# Shaping a nanobody against tributyrin esterase

The site considered here, on tributyrin esterase from Methanothermobacter, sets aspartates beside aromatic and aliphatic side chains in a group of loops. A binder must cover the nonpolar surface without stripping the carboxylates of water and leaving them unpaired. Every structure and binding effect described below is a computed prediction, not a measurement.

Target sequence: MTSGEIVVHGNADDGVGFGTYNGTIVVHGNADDGVGFGTYNGTIVVHGDAGDGIGQLNKGGVIIIEGDIGDLAGLYMLSGDLIITGDAGKDLGDWIIGGNIYVAGDFETGTNAKVVEPEKEDVDKLSALFNQYSVDASPEEFKKIQRKEIRPFYG

Starting nanobody: QVQLQESGGGSVQAGGSLTLSCAASGYTYETVLTGWFRQAPGKENEGVAAIILSNGETTYADSVKGRFTISRDNAKDTVYLRMNSLKPEDTAIYYCASLRFDYRRGLFKKYWGQGTQVTVSS

Here is the predicted structure of the unmutated complex.
Amino acid sequence: MTSGEIVVHGNADDGVGFGTYNGTIVVHGNADDGVGFGTYNGTIVVHGDAGDGIGQLNKGGVIIIEGDIGDLAGLYMLSGDLIITGDAGKDLGDWIIGGNIYVAGDFETGTNAKVVEPEKEDVDKLSALFNQYSVDASPEEFKKIQRKEIRPFYG
Amino acid sequence: QVQLQESGGGSVQAGGSLTLSCAASGYTYETVLTGWFRQAPGKENEGVAAIILSNGETTYADSVKGRFTISRDNAKDTVYLRMNSLKPEDTAIYYCASLRFDYRRGLFKKYWGQGTQVTVSS
């Protein structure tokens, strides 16, 4: 458990922020696969590209990628925010359970994920985060992805 | 590497039944979700049904709820889709896909089968 901050000057490898708990990680470069896997209320900011599986099983974490990412981002995400300023690959939000995914670039949604219209609250949240973490993006240009309303045996 | 093979497709009259099988081979792990997806001519790929292999929890698309049943036989590493009360609108290529944890990469990966044709005539 940490409430501190870690700053990486340069690129990072796989698993940045794996199991992060209430801490903050800022990478001033690219990362690879598995950024923010199983994050619990932590914050992870990557000022660059990242790989596959970003934010899988995220619960309450805020994960910001200022760049492009690969496939299967947000799989089984439970709550929190996943924010991608560039392109996100295939199966975005595959089997998402809860939380919000924001992407400014191109993407293909996964199973049980749908695109919804962002509200003013979404734009305000993105604007605050981008200001706080020096992310060069326009909060008004994001698509929002959430779970479809699926219930066992009713949909 | 994981390989998925669908079988059980074919042609049937409206109101009929078919059972599809999705057999997994190669390197397989627990914590596996397997789903069925379909793509009709001129339409996008859509999810049909899914099952969590460890506890048997299922989910269905509204369009098939009450008519299709997904089940598993973990000893055979096989997932089934029993399709009853078939309609012409169910005509599609049916694909299975499985989510499996990749211990080397520390994340889930998705694997697809080759597909099996289901044709429902009036």

Residues are numbered sequentially along each chain, not by an antibody scheme. Each design derives from the best so far, called the parent. Edited residues belong to the nanobody, and the residues they contact belong to the target.

## 1. Positions 59 and 107

The first design has isoleucine in place of Thr59, which rests on Trp95 from CDR2, and aspartate in place of Leu107, which meets Asp33 from CDR3. It ranks lower than the starting nanobody. No reliable pose emerges, although repulsion between the new carboxylate and target Asp33 is plausible.

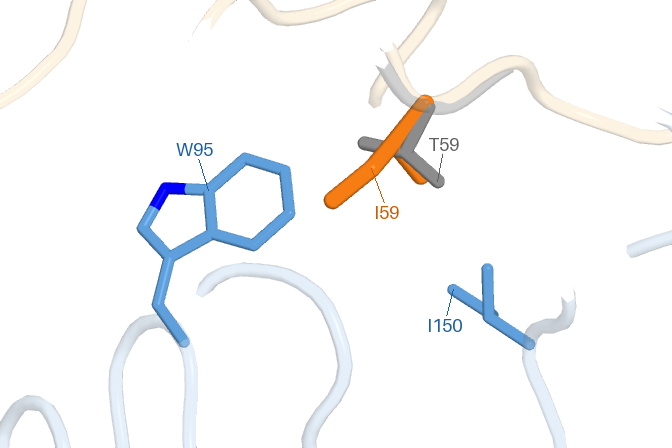
Isoleucine (orange) in place of Thr59 (gray), overlaid on the parent's pose, with target Trp95 and Ile150 (blue). Dashes in these pictures mark polar contacts in a single prediction; a bond that most other predictions lack is treated as absent in the text.

## 2. Positions 33 and 101

Valine in place of Leu33 (CDR1) and leucine in place of Phe101 (CDR3) alter the contacts with target Trp95 and Phe37, respectively. Predicted binding is weaker. The placement is uncertain, but the smaller side chains may cover these rings less well.

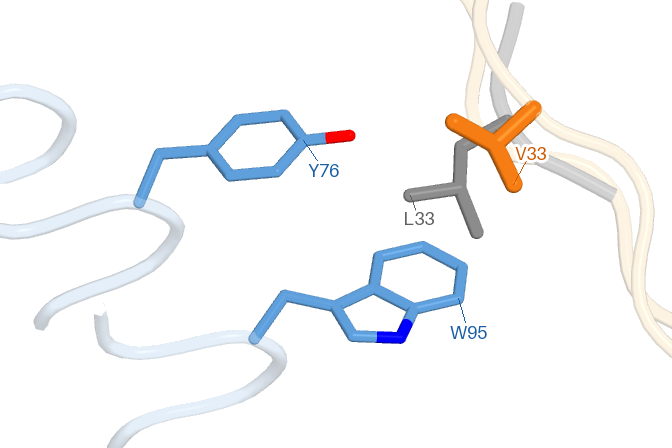
Valine in place of Leu33, with target Tyr76 and Trp95.

## 3. Positions 52, 106 and 107

This design puts lysine in place of Ile52 (CDR2), proline in place of Gly106 and methionine in place of Leu107. Ile52 has no stable partner, Gly106 grazes target Phe18 and Phe37, and Leu107 lies against Asp33.

The modelled interface improves, and all three edits are carried forward. Proline settles on both phenylalanines, methionine reaches Asp52, Gly53 and Leu72, and lysine remains unengaged. Nanobody Phe108 adds packing against Gln56 and Tyr76, while contacts from its Phe37 to Thr111 and its Ala50 to Trp95 lapse. Proline may both stiffen CDR3 and supply nonpolar surface, though its share is not isolated.

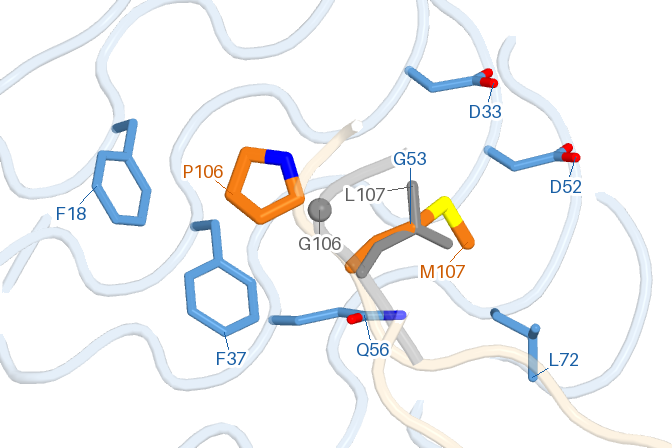
Methionine in place of Leu107 and proline in place of Gly106, with target Phe18, Phe37, Asp52, Gly53 and Leu72.

## 4. Positions 50, 105 and 108

The edits are tyrosine in place of Ala50 (CDR2), leucine in place of Arg105 and lysine in place of Phe108 (both CDR3). Ala50 touches Phe153, and Arg105 pairs with Asp14 and Asp33. Phe108 sits among target Phe37, Gln56, Leu57, Leu75 and Tyr76.

The calculation strongly disfavors the design and yields no dependable pose. Removing salt bridges while introducing charge at a largely nonpolar patch is probably costly.

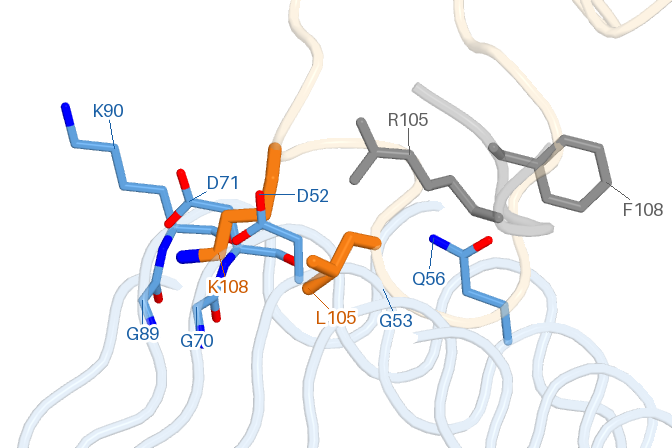
Lysine in place of Phe108 and leucine in place of Arg105, overlaid on the parent's pose, with target Asp52, Gln56 and Asp71.

## 5. Positions 33 and 99

Isoleucine stands in place of both Leu33 and Leu99 (CDR3). Both leucines contact Trp95, and Leu99 also meets Leu75. Predicted binding is stronger, making this the parent. Ile99 keeps the same partners, Ile33 adds Tyr76 and Phe153, and nanobody Ala50 regains Trp95, though Pro106 loses target Phe37. Branching nearer the backbone may fit this aromatic surface better.

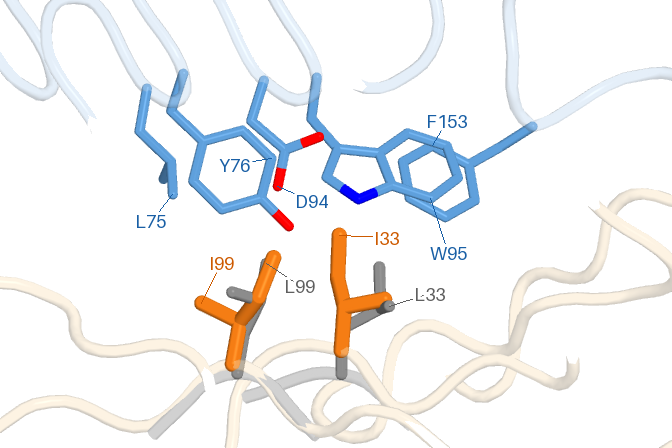
Isoleucine in place of Leu99 and Leu33, with target Leu75, Tyr76, Trp95 and Phe153.

## 6. Positions 57, 105 and 108

Aspartate in place of Glu57 (CDR2), which touches Phe153, accompanies tryptophan in place of both Arg105, the partner of Asp33, and Phe108, on the nonpolar patch. The design ranks far lower. Asp57 has no lasting contact, Trp105 only brushes Asp14 and Asp33, and Trp108 lacks the packing on Gln56 and Tyr76. Larger rings apparently cannot make up for lost charge pairing and fit.

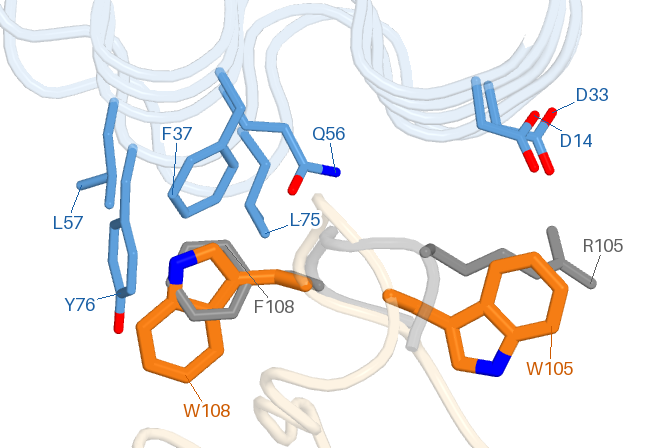
Tryptophan in place of Phe108 and Arg105, with target Asp14, Asp33, Phe37, Leu57 and Leu75.

## 7. Positions 57 and 109

Aspartate in place of Glu57, the neighbor of Phe153, now comes with arginine in place of Lys109 (CDR3), which skims Leu72. Predicted binding is essentially unchanged, and the parent stays. Asp57 meets Tyr154 and Arg109 forms a salt bridge with Asp33, without net benefit. This suggests that the tryptophans caused the loss in design 6.

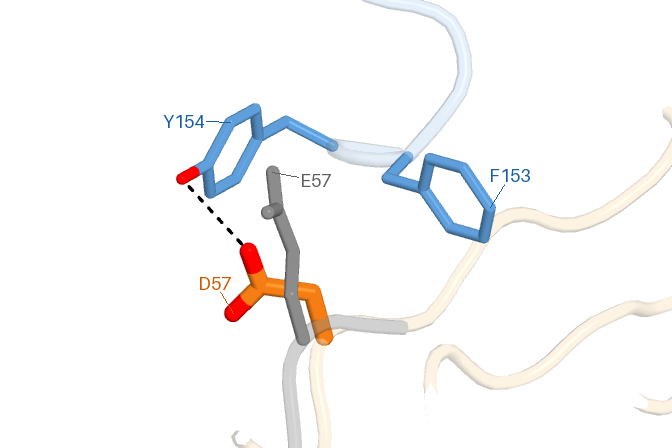
Aspartate in place of Glu57, with target Phe153 and Tyr154.

## 8. Positions 59 and 110

Here asparagine is in place of Thr59 and arginine in place of Lys110 (CDR3). Thr59 contacts Trp95, Pro152 and Phe153, while Lys110 lies on Leu72 and bridges Asp91 and Asp94. The predicted effect is strongly negative. Without a trustworthy pose the cause is unclear, but retaining positive charge does not protect this pair of edits.

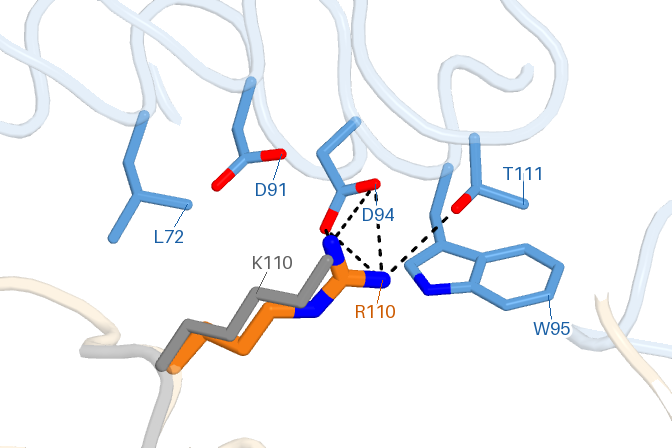
Arginine in place of Lys110, with target Leu72, Asp91 and Asp94.

## 9. Positions 99, 106 and 109

CDR3 receives proline in place of Ile99, leucine in place of Pro106 and isoleucine in place of Lys109. Ile99 covers Leu75 and Trp95, Pro106 meets Phe18, and Lys109 hardly reaches Leu72.

The modelled interface deteriorates sharply. Pro99 touches Tyr76 instead, Leu106 contacts Gly15 and Phe18, and Ile109 stays peripheral. Lost packing on Trp95 and a relocated proline may outweigh a new salt bridge from nanobody Arg105 to Asp52.

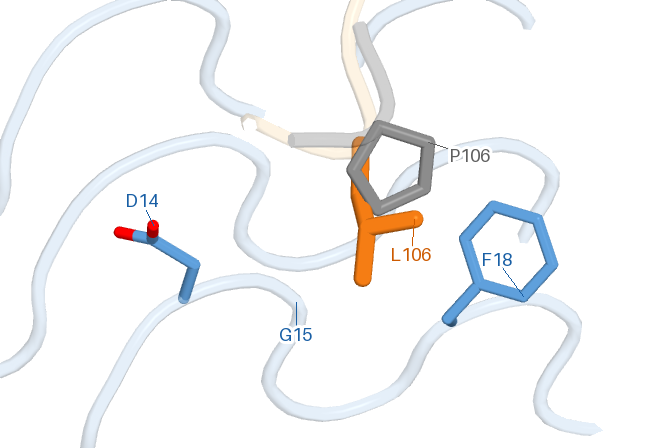
Leucine in place of Pro106, with target Asp14, Gly15 and Phe18.

## 10. Positions 58 and 110

Valine in place of Thr58, a CDR2 residue grazing Phe153, joins glycine in place of Lys110, the partner of Asp91 and Asp94. Predicted binding is much weaker. The pose is unresolved, but glycine cannot form lysine's salt bridges, a likely cost.

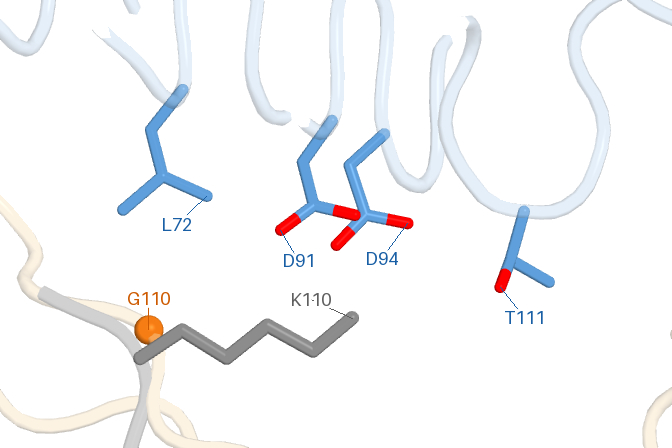
Glycine in place of Lys110, with target Leu72, Asp91 and Asp94.

## 11. Positions 29 and 53

Leucine in place of Tyr29 (CDR1) and alanine in place of Leu53 (CDR2) change residues with no persistent target contact. The design is favored by the calculation and becomes the parent. Neither new residue engages the target. Nanobody Lys110 adds packing on Asp91 and Met107 loses a contact with Asp33, but these shifts do not clearly explain the gain.

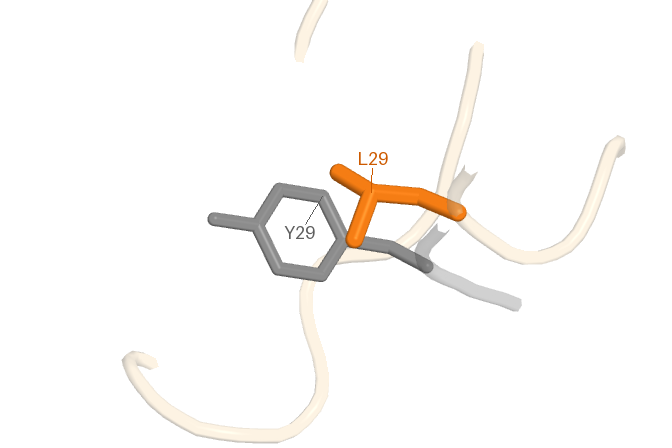
Leucine in place of Tyr29, with no target residue near enough to draw.

## 12. Positions 33, 99 and 106

This design has leucine in place of Ile33, threonine in place of Ile99 and valine in place of Pro106. Together the isoleucines cover Leu75, Tyr76 and Trp95, and proline meets target Phe18 and Phe37.

It ranks far below the parent. Leu33 keeps Trp95 but loses Tyr76, Thr99 leaves Leu75 and Trp95 to hydrogen-bond with Tyr76, and valine retains both phenylalanines. The polar contact seems a poor exchange for hydrophobic packing.

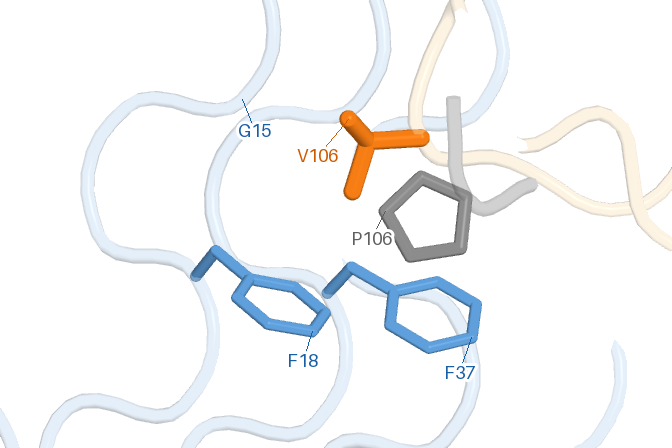
Valine in place of Pro106, with target Gly15, Phe18 and Phe37.

## 13. Positions 50 and 110

Arginine in place of Ala50, which touches Trp95, is combined with serine in place of Lys110, which bridges Asp91 and Asp94. The predicted effect is large and negative. The nanobody shifts, with Arg50 on Phe153 and Ser110 hydrogen-bonded to Asp94. Added bulk and lost salt bridges could both contribute.

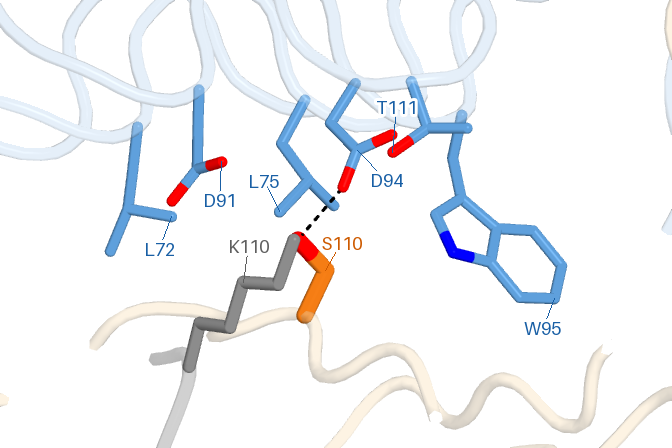
Serine in place of Lys110, with target Asp91, Asp94 and Trp95.

## 14. Positions 106, 108 and 110

Glycine stands in place of Pro106, and leucine in place of both Phe108 and Lys110. The originals engage the phenylalanine pair, the nonpolar patch, and Asp91 and Asp94, respectively. The modelled interface deteriorates greatly. In a shifted pose, glycine makes only glancing contact, Leu108 misses Tyr76, and Leu110 rests on Leu75 and Asp94. Packing and charge pairing probably both suffer.

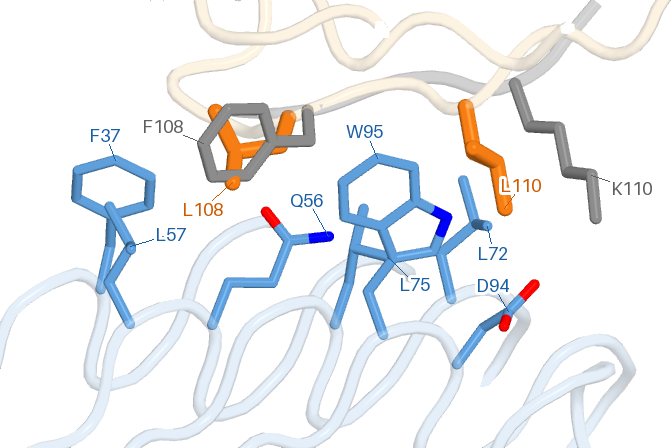
Leucine in place of Phe108 and Lys110, with target Phe37, Leu57, Leu75 and Asp94.

## 15. Positions 105 and 107

The edits are lysine in place of Arg105, which pairs with Asp14 and Asp33, and glutamate in place of Met107, which lies over Asp52 and Gly53. Predicted binding is far weaker. Lysine preserves both salt bridges, whereas glutamate brings negative charge near Asp33 and Asp52, making repulsion the likelier cause.

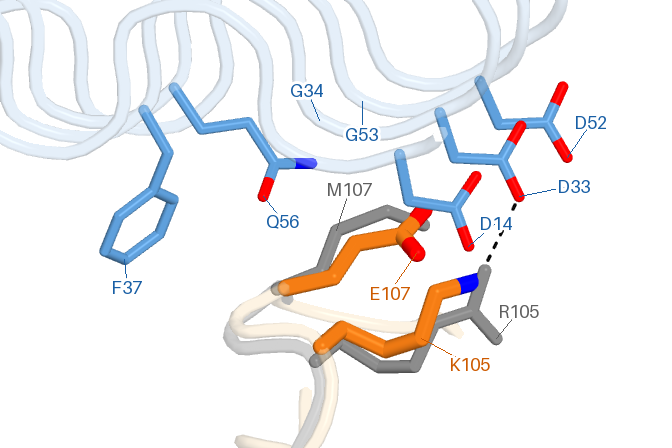
Glutamate in place of Met107 and lysine in place of Arg105, with target Asp14, Asp33 and Asp52.

## 16. Positions 33, 59 and 101

This design carries phenylalanine in place of Ile33, alanine in place of Thr59 and glutamine in place of Phe101. Ile33 contacts Tyr76 and Trp95, Thr59 hydrogen-bonds to the Pro152 backbone, and Phe101 meets target Phe37.

It is heavily disfavored by the calculation. Phe33 keeps only Trp95, Ala59 touches Phe153 without the hydrogen bond, and Gln101 finds no steady partner. These losses may add up.

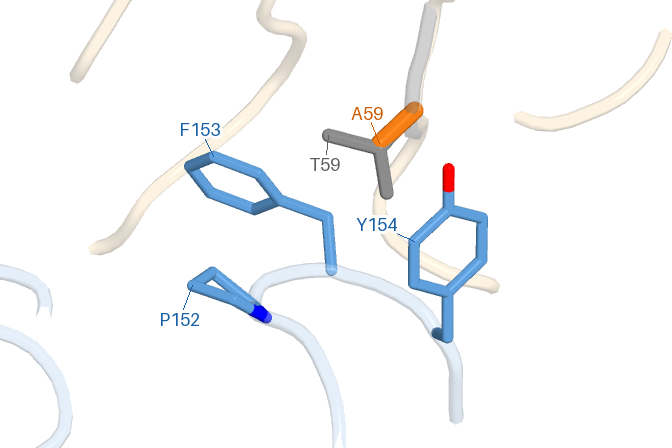
Alanine in place of Thr59, with the parent overlaid on the new pose beside target Pro152, Phe153 and Tyr154.

## 17. Positions 59 and 110

Isoleucine in place of Thr59 and tyrosine in place of Lys110 alter the partners of the Pro152 backbone and of Asp91 and Asp94. The design ranks much lower. It cannot be placed reliably, but losing threonine's hydroxyl and lysine's charge is a plausible reason.

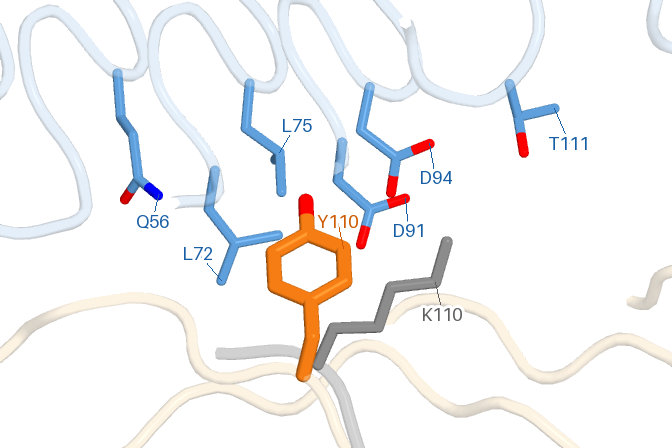
Tyrosine in place of Lys110, overlaid on the parent's pose, with target Leu72, Asp91 and Asp94.

## 18. Positions 108 and 110

Tyrosine in place of Phe108, on the nonpolar patch, accompanies threonine in place of Lys110, beside Asp91 and Asp94. The predicted effect is strongly negative. As the pose moves, Tyr108 loses Leu75 and Tyr76, while Thr110 touches Trp95 and hydrogen-bonds to Asp94. Tyrosine's hydroxyl may suit the patch poorly, and threonine offers no counter-charge.

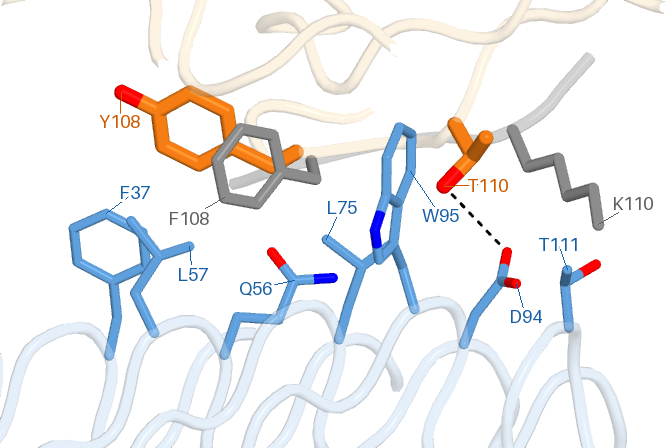
Tyrosine in place of Phe108 and threonine in place of Lys110, with target Phe37, Leu57, Asp94 and Trp95.

## What the target asks of a binder

Design 11, which also carries the edits of designs 3 and 5, is the best overall. It ranks far higher than the start, and its interface is predicted with moderate confidence.

Final sequence: QVQLQESGGGSVQAGGSLTLSCAASGYTLETVITGWFRQAPGKENEGVAAIKASNGETTYADSVKGRFTISRDNAKDTVYLRMNSLKPEDTAIYYCASIRFDYRRPMFKKYWGQGTQVTVSS

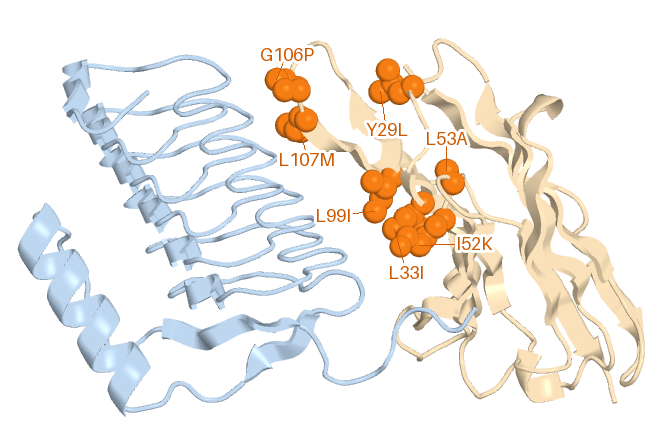
The final complex, with the target pale blue, the nanobody pale orange and side chains differing from the start as orange spheres.

Because edits always come in groups, preferences at single positions are inferences. The predictions favor closely fitted hydrophobic side chains: Phe108 on the patch around target Leu57 and Leu75, Ile33 and Ile99 with a small Ala50 around Trp95, Phe101 on target Phe37, and Pro106 across that ring and Phe18.

Around this core they favor matched polar groups: Lys110 against Asp91 and Asp94, a cation such as Arg105 against Asp14 and Asp33, and Thr59 bonded to the Pro152 backbone. Every design that replaces Lys110 ranks far lower, even with arginine. Position 107 appears best served by an uncharged residue such as methionine.

The calculation disfavors designs with an acid at 107, a polar side chain at 99 or 101, bulk at 50, or any tested substitute for Phe108.